User: What surface does this 78-residue minibinder cover on its target, the probable cyclic pyranopterin monophosphate synthase?

Target: MPEFTHIENDRASMVDISEKKDVSRQATAGGRIYLRPETLDAIKNGDVIKGNVLATARVAGIMAAKHTSNLIPMCHPIPVSSVSVDFEFGEDESYIEAKCTAKTFGRTGIEMEALTGVSVALLTVWDMVKSAEKDEDGQYPETGIEDVHVIEKIKG

Starting binder: DIYLDRALDSFEVGLQIIRTAEMNGELSLEVIRELEKIEAIIDFNVERTSAANQDIADDALLVHRSRLQKVEEKVAAQ

The predicted pose of the binder on its target:
């Protein structure tokens, strides 16, 4: 862990890729958005509302994961072979949990793509429901994105 | 899945058409016609997308149609 890709010293010599082969790599990231109970209930019980909110968030997350190197300057382009975004509703608390799984066949990990995907998916849920989440003063007293993290990395 | 990739690429083109037209104050019947062409391309690729990716492909088409409907409403209100 003392390895440090120095800003002055980032060289290809740090890779021993002369005979290294691409391998399957996968990462899953997760996170939550807390919502007012009324908003969560409307999403859970409304076919049109749920379809539009979750569909828009899923597409946004997938697009964002594929564009991660355009957003995070130290991330290099990685060929993303698949991305999925899945949602679950909280049972004990008023939240939507999102998970983003990204896969590649390559030499570097793909966890930043998964993190980007889940983060933008959650931001998109917020944007889609913001009129319902605002209070009388235009603030968001009950809305928050929490617990964005890497759940799992798999190297084949 | 090349068909999913094509559907998502077309979806992005549709978003860019809308953004450009809105920025320039140029929402029009011509923009609607362009978005209808994009819808057809998305639909074609969604129909051919693998079963594993069908939900994502369907979502892209759904969102495109929702955005097209909003453009239609704005143009009609002008």
């Amino acid at each position: 862990m003392p390895e440090f890709t120095h800003i002055e010293n980032d060289r290809a010599s740090m890779v021993d890729i002369s005979e290294k082969k691409d391998v399957s790599r996968q990462a899953t990231a997760g996170g939550r958005i807390y919502l007012r109970p009324e908003t969560l209930d409307a999403i859970k019980n409304g076919d049109v509302i749920k379809g539009n909110v979750l569909a828009t968030a899923r597409v946004a997350g997938i697009m964002a994961a594929k564009h991660t190197s355009n957003l995070i300057p130290m991330c290099h382009p990685i060929p993303v072979s698949s991305v999925s975004v899945d949602f679950e509703f909280g049972e004990d608390e008023s939240y939507i949990e999102a998970k983003c799984t990204a896969k590649t066949f390559g030499r570097t990990g793909i966890e930043m793509e998964a993190l980007t995907g889940v983060s933008v998916a959650l931001l998109t849920v917020w944007d889609m429901v913001k009129s319902a989440e605002k209070d009388e003063d235009g603030q968001y007293p009950e809305t928050g994105i929490e617990d964005v993290h890497v759940i799992e990395k798999i190297k084949g | 899945d090349i068909y999913l990739d094509r559907a998502l690429d077309s979806f992005e083109v549709g978003l860019q058409i809308i953004r450009t037209a809105e920025m320039n104050g140029e929402l029009s019947l011509e923009v609607i016609r362009e978005l209808e062409k994009i819808e057809a391309i998305i639909d074609f690729n969604v129909e051919r997308t693998s079963a594993a990716n069908q939900d994502i492909a369907d979502d892209a088409l759904l969102v495109h149609r929702s955005r097209l409907q909003k453009v239609e409403e704005k143009v009609a209100a002008q």

Expert: Its first and third helices lie against a helical face of the target, next to a strand. All structures and outcomes here are computed predictions, not laboratory measurements. Each variant is built on and compared with the template, meaning the best design so far.

User: Binder Glu12, in helix 1, rests against target Met63. Would switching to Glu12Gln improve predicted binding?

Expert: No, it is a predicted setback. The variant has no reliably placed complex, so contacts cannot explain the loss.

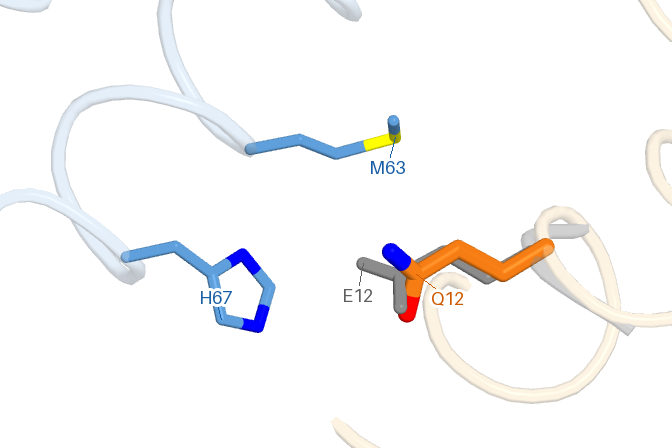
Glu12Gln near target Met63 and His67, with the old side chain gray, the new one orange and target residues blue. These views use one predicted model apiece and draw its polar contacts as dashes; only those that persist from model to model count as bonds in the text.

User: Binder Asp59, in helix 3, touches target Ala55 and forms a salt bridge with target Arg58. Would Asp59Val compromise the modelled hold?

Expert: Yes, the hold is predicted to weaken, and the binder's placement becomes uncertain. Valine cannot pair with arginine's positive charge, which probably matters.

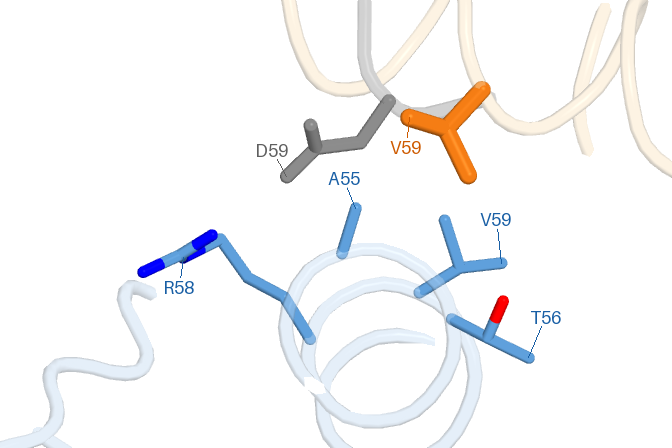
Asp59Val beside target Ala55, Thr56, Arg58 and Val59.

User: Binder Phe11, in helix 1, lies against target Val59 and Met63. How does the design compare following Phe11Gln?

Expert: It is predicted to bind worse, with no dependable arrangement on the target. A polar amide is presumably a poor substitute for a ring covering two hydrophobic side chains.

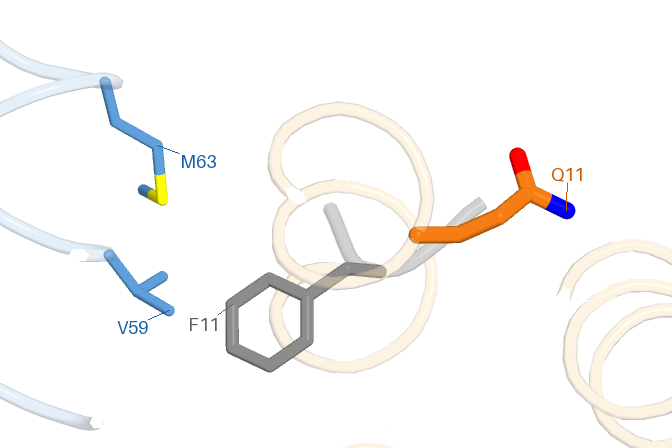
Phe11Gln with target Val59 and Met63.

User: Binder Asp55, in helix 3, has no lasting target contact. Would you expect Asp55Tyr to give a stronger or weaker binder?

Expert: Far stronger, by prediction, and it becomes the template. The tyrosine lies against target Arg58 and hydrogen-bonds to Asp86 on the target's strand. Its ring and hydroxyl seem to suit both partners, and removing a negative charge near Asp86 may also help.

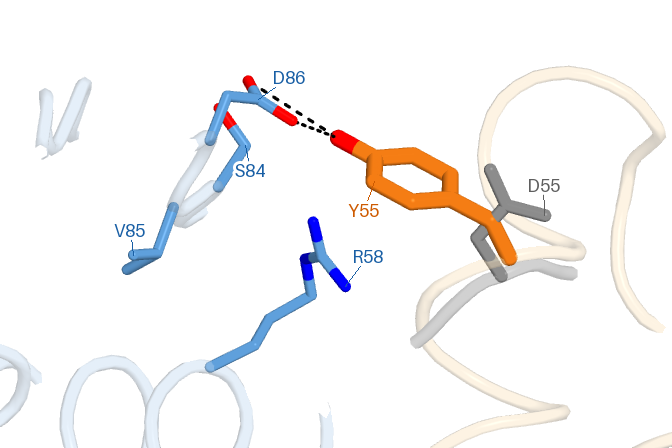
Asp55Tyr among target Arg58, Ser84, Val85 and Asp86.

User: Binder Ala60, in helix 3, just grazes target Val59. Which is predicted to bind more tightly, Ala60Val or the template?

Expert: Ala60Val, by a wide computed margin, so the template now carries Asp55Tyr/Ala60Val. Valine also only brushes target Val59, leaving the gain unexplained by contacts. The extra bulk might steady the helix's position.

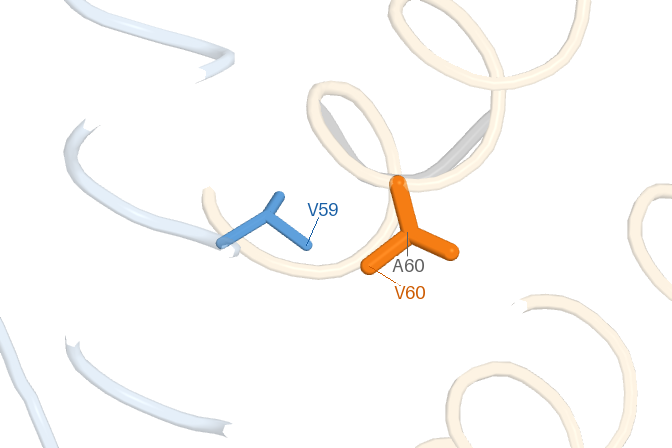
Ala60Val next to target Val59.

User: Binder Tyr55 meets target Arg58 and Asp86. Would swapping the template for Tyr55Arg be an improvement?

Expert: No, it is a large predicted setback. The arginine forms a salt bridge with Asp86, but lying against Arg58 brings two positive charges together, which may outweigh that pairing. Elsewhere, binder Val60 settles against target Val59, while binder Ile56 loses target Ser84.

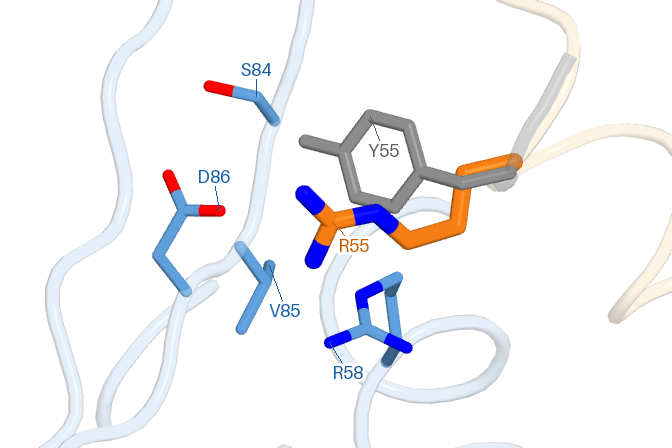
Tyr55Arg near target Arg58 and Asp86.

User: Binder Asp43, in helix 2, makes no consistent contact with the target. Would Asp43Ala loosen the predicted hold?

Expert: Unlikely; the modelled hold stays about the same, and the template is kept. Alanine makes no consistent contact either, as fits a position outside the interface.

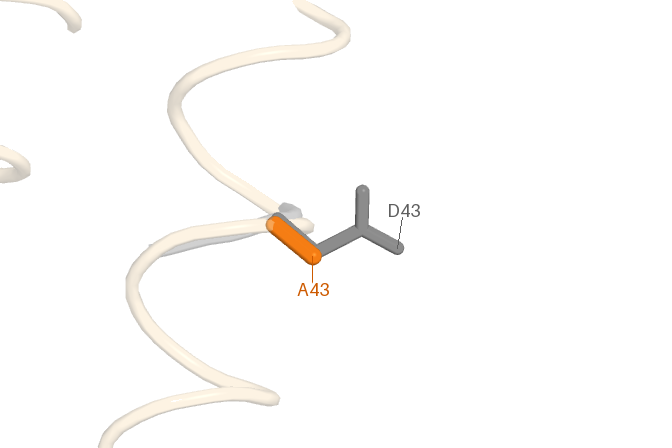
Asp43Ala, with no target residue close enough to draw.

User: Following Asp59Phe, which replaces the binder's acid beside target Ala55 and Arg58, how does predicted binding compare?

Expert: It is computed to be far worse, and no trustworthy placement emerges. The ring cannot supply the salt bridge and may be too bulky here.

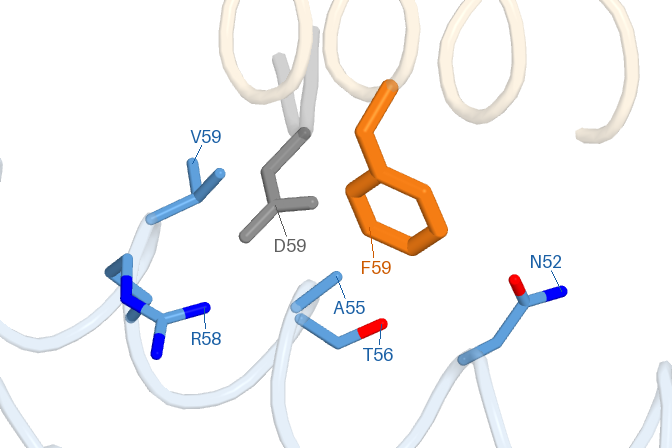
Asp59Phe with target Asn52, Ala55, Thr56, Arg58 and Val59.

User: Binder Val63, in helix 3, sits against target Ala55 and Thr56. With Val63Leu, is the predicted binder stronger or weaker?

Expert: Weaker, in the prediction. Leucine keeps both contacts and reaches target Val59, which binder Val60 now also presses against. Those additions do not explain the loss, though the longer side chain may fit less comfortably.

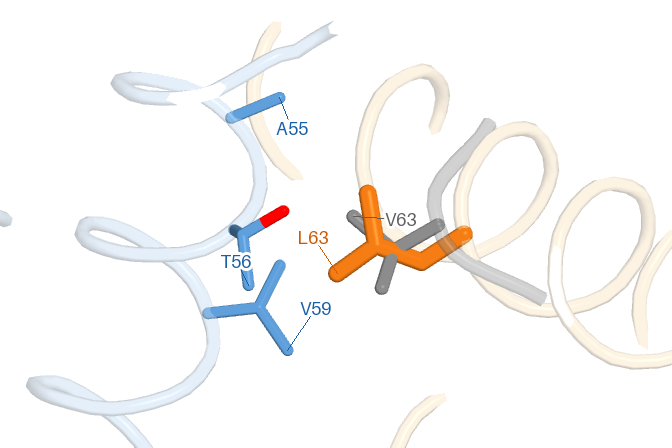
Val63Leu against target Ala55, Thr56 and Val59.

User: Tyr55Ser replaces the binder side chain spanning target Arg58 and Asp86. Which is expected to bind more tightly, variant or template?

Expert: The template is predicted to. Serine keeps no regular target contact, and binder Ile56 loses target Ser84. Although serine has a hydroxyl, it is probably too short to reach tyrosine's partners.

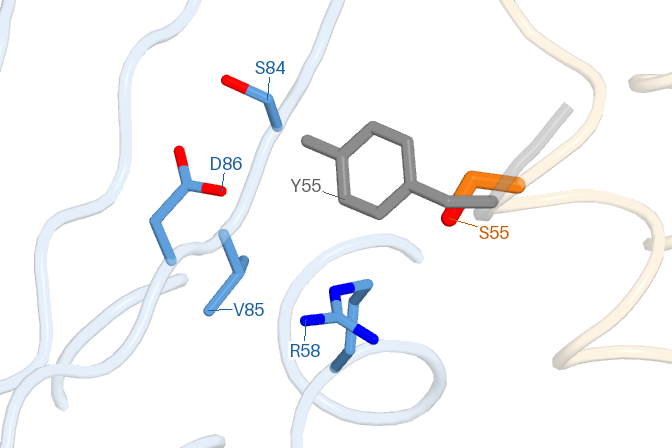
Tyr55Ser near target Arg58, Ser84 and Asp86.

User: Binder Tyr55 leans on target Arg58 and hydrogen-bonds to target Asp86. Would Tyr55Phe improve on the template?

Expert: No, the predicted setback is large. Phenylalanine still meets Arg58 but lacks the hydrogen bond, suggesting that the hydroxyl is important. The contacts do not show why serine costs less; perhaps a bare ring shields Asp86 from water without offering it a partner.

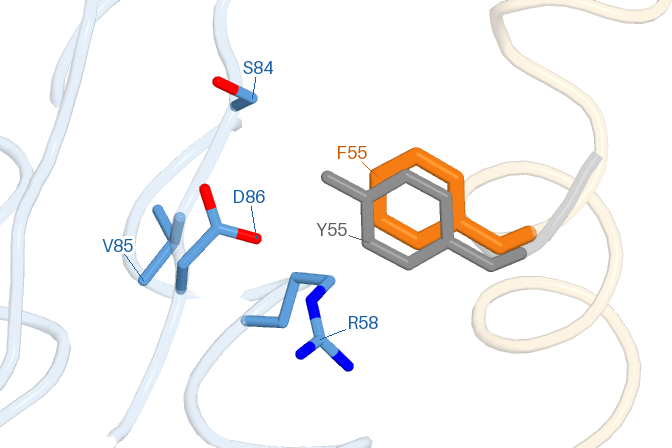
Tyr55Phe beside target Arg58 and Asp86.

User: In the current template, binder Glu12 touches target Met63 and His67, hydrogen-bonding to the latter. Would Glu12Leu compromise the computed hold?

Expert: Yes, a looser hold is expected. Leucine only skims His67, without the hydrogen bond or the Met63 contact. Since glutamine also fares worse, the carboxylate itself may be what suits this site.

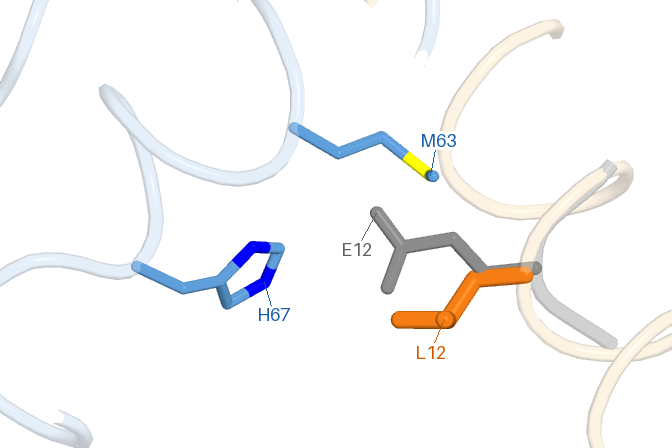
Glu12Leu with target Met63 and His67.

User: Binder Ile56, in helix 3, nestles against target Ile62 and Ser84. How does the design compare after Ile56Asn?

Expert: It is predicted to bind far worse. Asparagine retains Ile62 but loses Ser84, and its polar amide probably makes a poor neighbour for the hydrophobic Ile62.

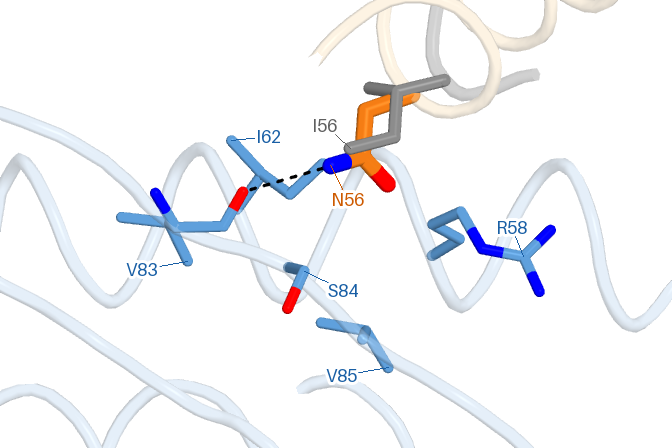
Ile56Asn near target Ile62 and Ser84.

User: Binder Asp5, in helix 1, forms a salt bridge with target Lys66. Would you expect Asp5Ala to bind more strongly or more weakly?

Expert: Neither; predicted binding is comparable, and the template stays. Alanine gives up the bridge and finds no stable partner. That charge pair apparently adds little, perhaps because water competes for both charges.

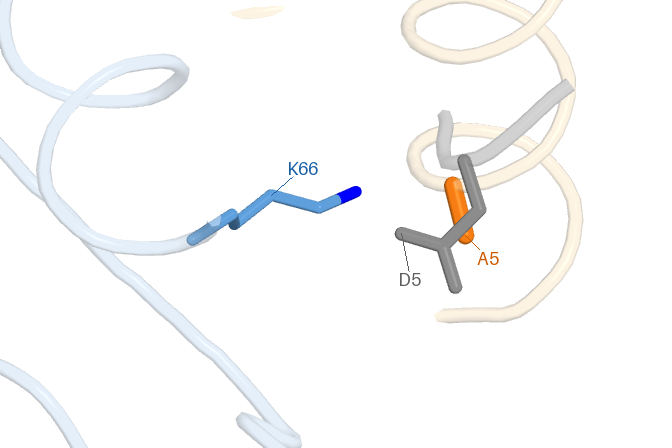
Asp5Ala opposite target Lys66.

User: Asp59Leu changes the binder residue that touches target Ala55 and pairs with target Arg58. Does the variant or the template have the tighter modelled binding?

Expert: The template, by a large predicted margin. The variant has no well-defined position on the target. Leucine branches much as aspartate does, which suggests that shape cannot replace charge here.

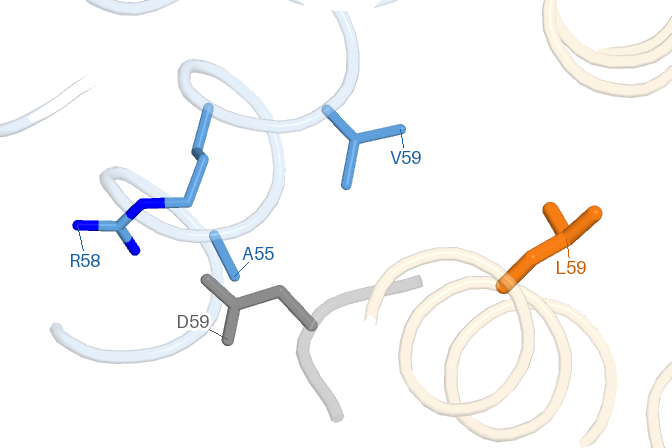
Asp59Leu laid onto the template's pose, near target Ala55, Arg58 and Val59.

User: Would Asp59Arg, at that same contact with target Ala55 and Arg58, improve the binder?

Expert: No, it is a severe predicted setback, again without a reliable placement. Reversing the charge plausibly turns attraction to Arg58 into repulsion.

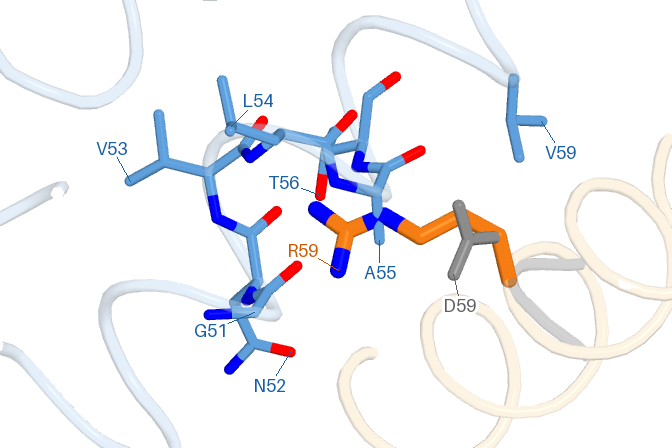
Asp59Arg laid onto the template's pose, near target Asn52, Ala55, Thr56 and Val59.

User: Binder Leu62, in helix 3, lightly brushes target Asn52 and Ala55. Would Leu62Ile undermine the predicted hold?

Expert: Unlikely; the computed hold is about equal, and the template is retained. Isoleucine makes the same glancing contacts, so branching seems to matter little at this edge.

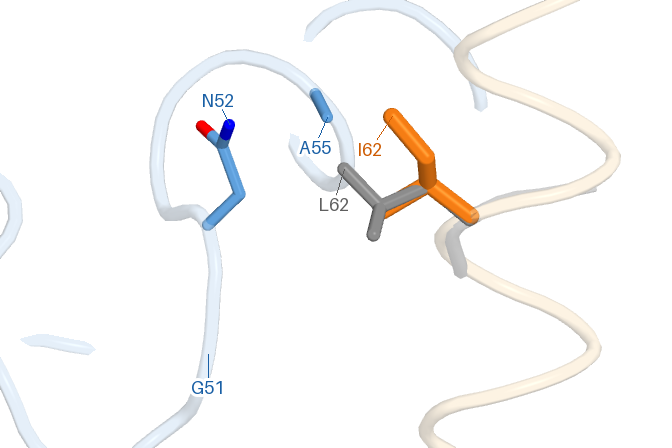
Leu62Ile beside target Gly51, Asn52 and Ala55.

User: Binder Ile56 contacts target Ile62 and Ser84. Following Ile56Arg, how does the binder compare with the template?

Expert: It is predicted to bind far worse. Arginine keeps both contacts and adds a hydrogen bond to the backbone of target Val83, so contacts alone do not explain the drop. As with asparagine, placing a polar group beside Ile62 may be costly.

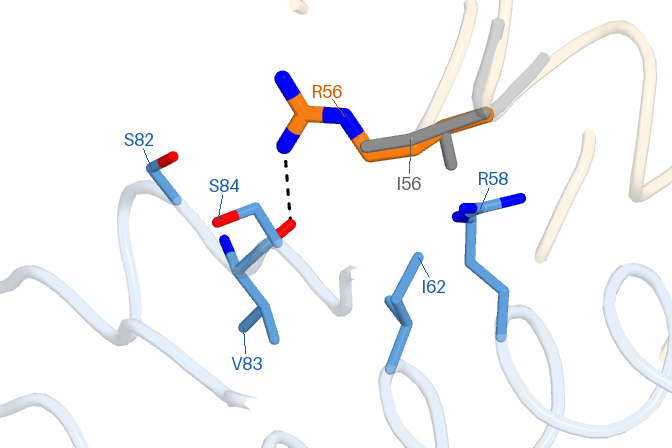
Ile56Arg among target Arg58, Ile62, Val83 and Ser84.

User: Which design comes out best overall?

Expert: Asp55Tyr/Ala60Val, which is predicted to bind far better than the starting design and has a confidently modelled interface.

Its sequence: DIYLDRALDSFEVGLQIIRTAEMNGELSLEVIRELEKIEAIIDFNVERTSAANQYIADDVLLVHRSRLQKVEEKVAAQ

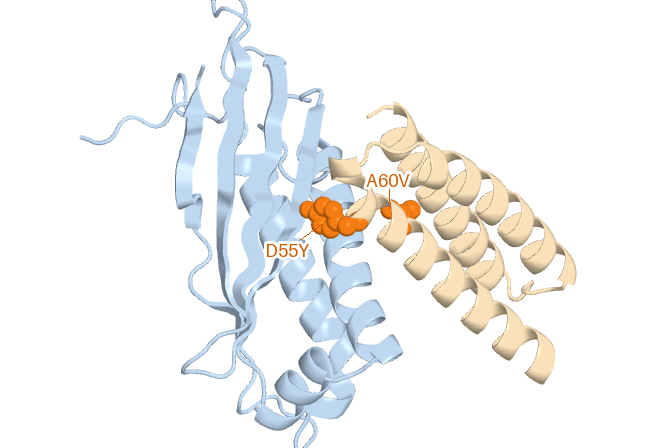
The whole final complex, with the target pale blue, the binder pale orange and the Asp55Tyr/Ala60Val side chains as orange spheres.

User: What does this target want from a binder?

Expert: The predictions favor hydrophobic cover for the target's helix, bordered by well-matched polar groups. On binder helix 3, they favor Asp59 pairing with target Arg58, and Tyr55 offering a ring to that arginine and a hydroxyl to target Asp86. They also prefer compact, branched hydrophobic side chains: Ile56 against target Ile62 and Ser84, Val60 near target Val59, and Val63 over target Ala55 and Thr56. On helix 1, they favor Phe11 across target Val59 and Met63, and Glu12 beside target His67.

The changes to avoid, by these predictions, are removing the binder's acids at 12 or 59, putting polar residues at 11 or 56, enlarging 63 to leucine, and using a short side chain, a bare ring or a positive charge at 55. Binder positions 5, 43 and 62 each tolerate the one substitution tried. Extra contacts alone do not ensure better predicted binding; each side chain's charge and shape appear to need to suit its neighbours.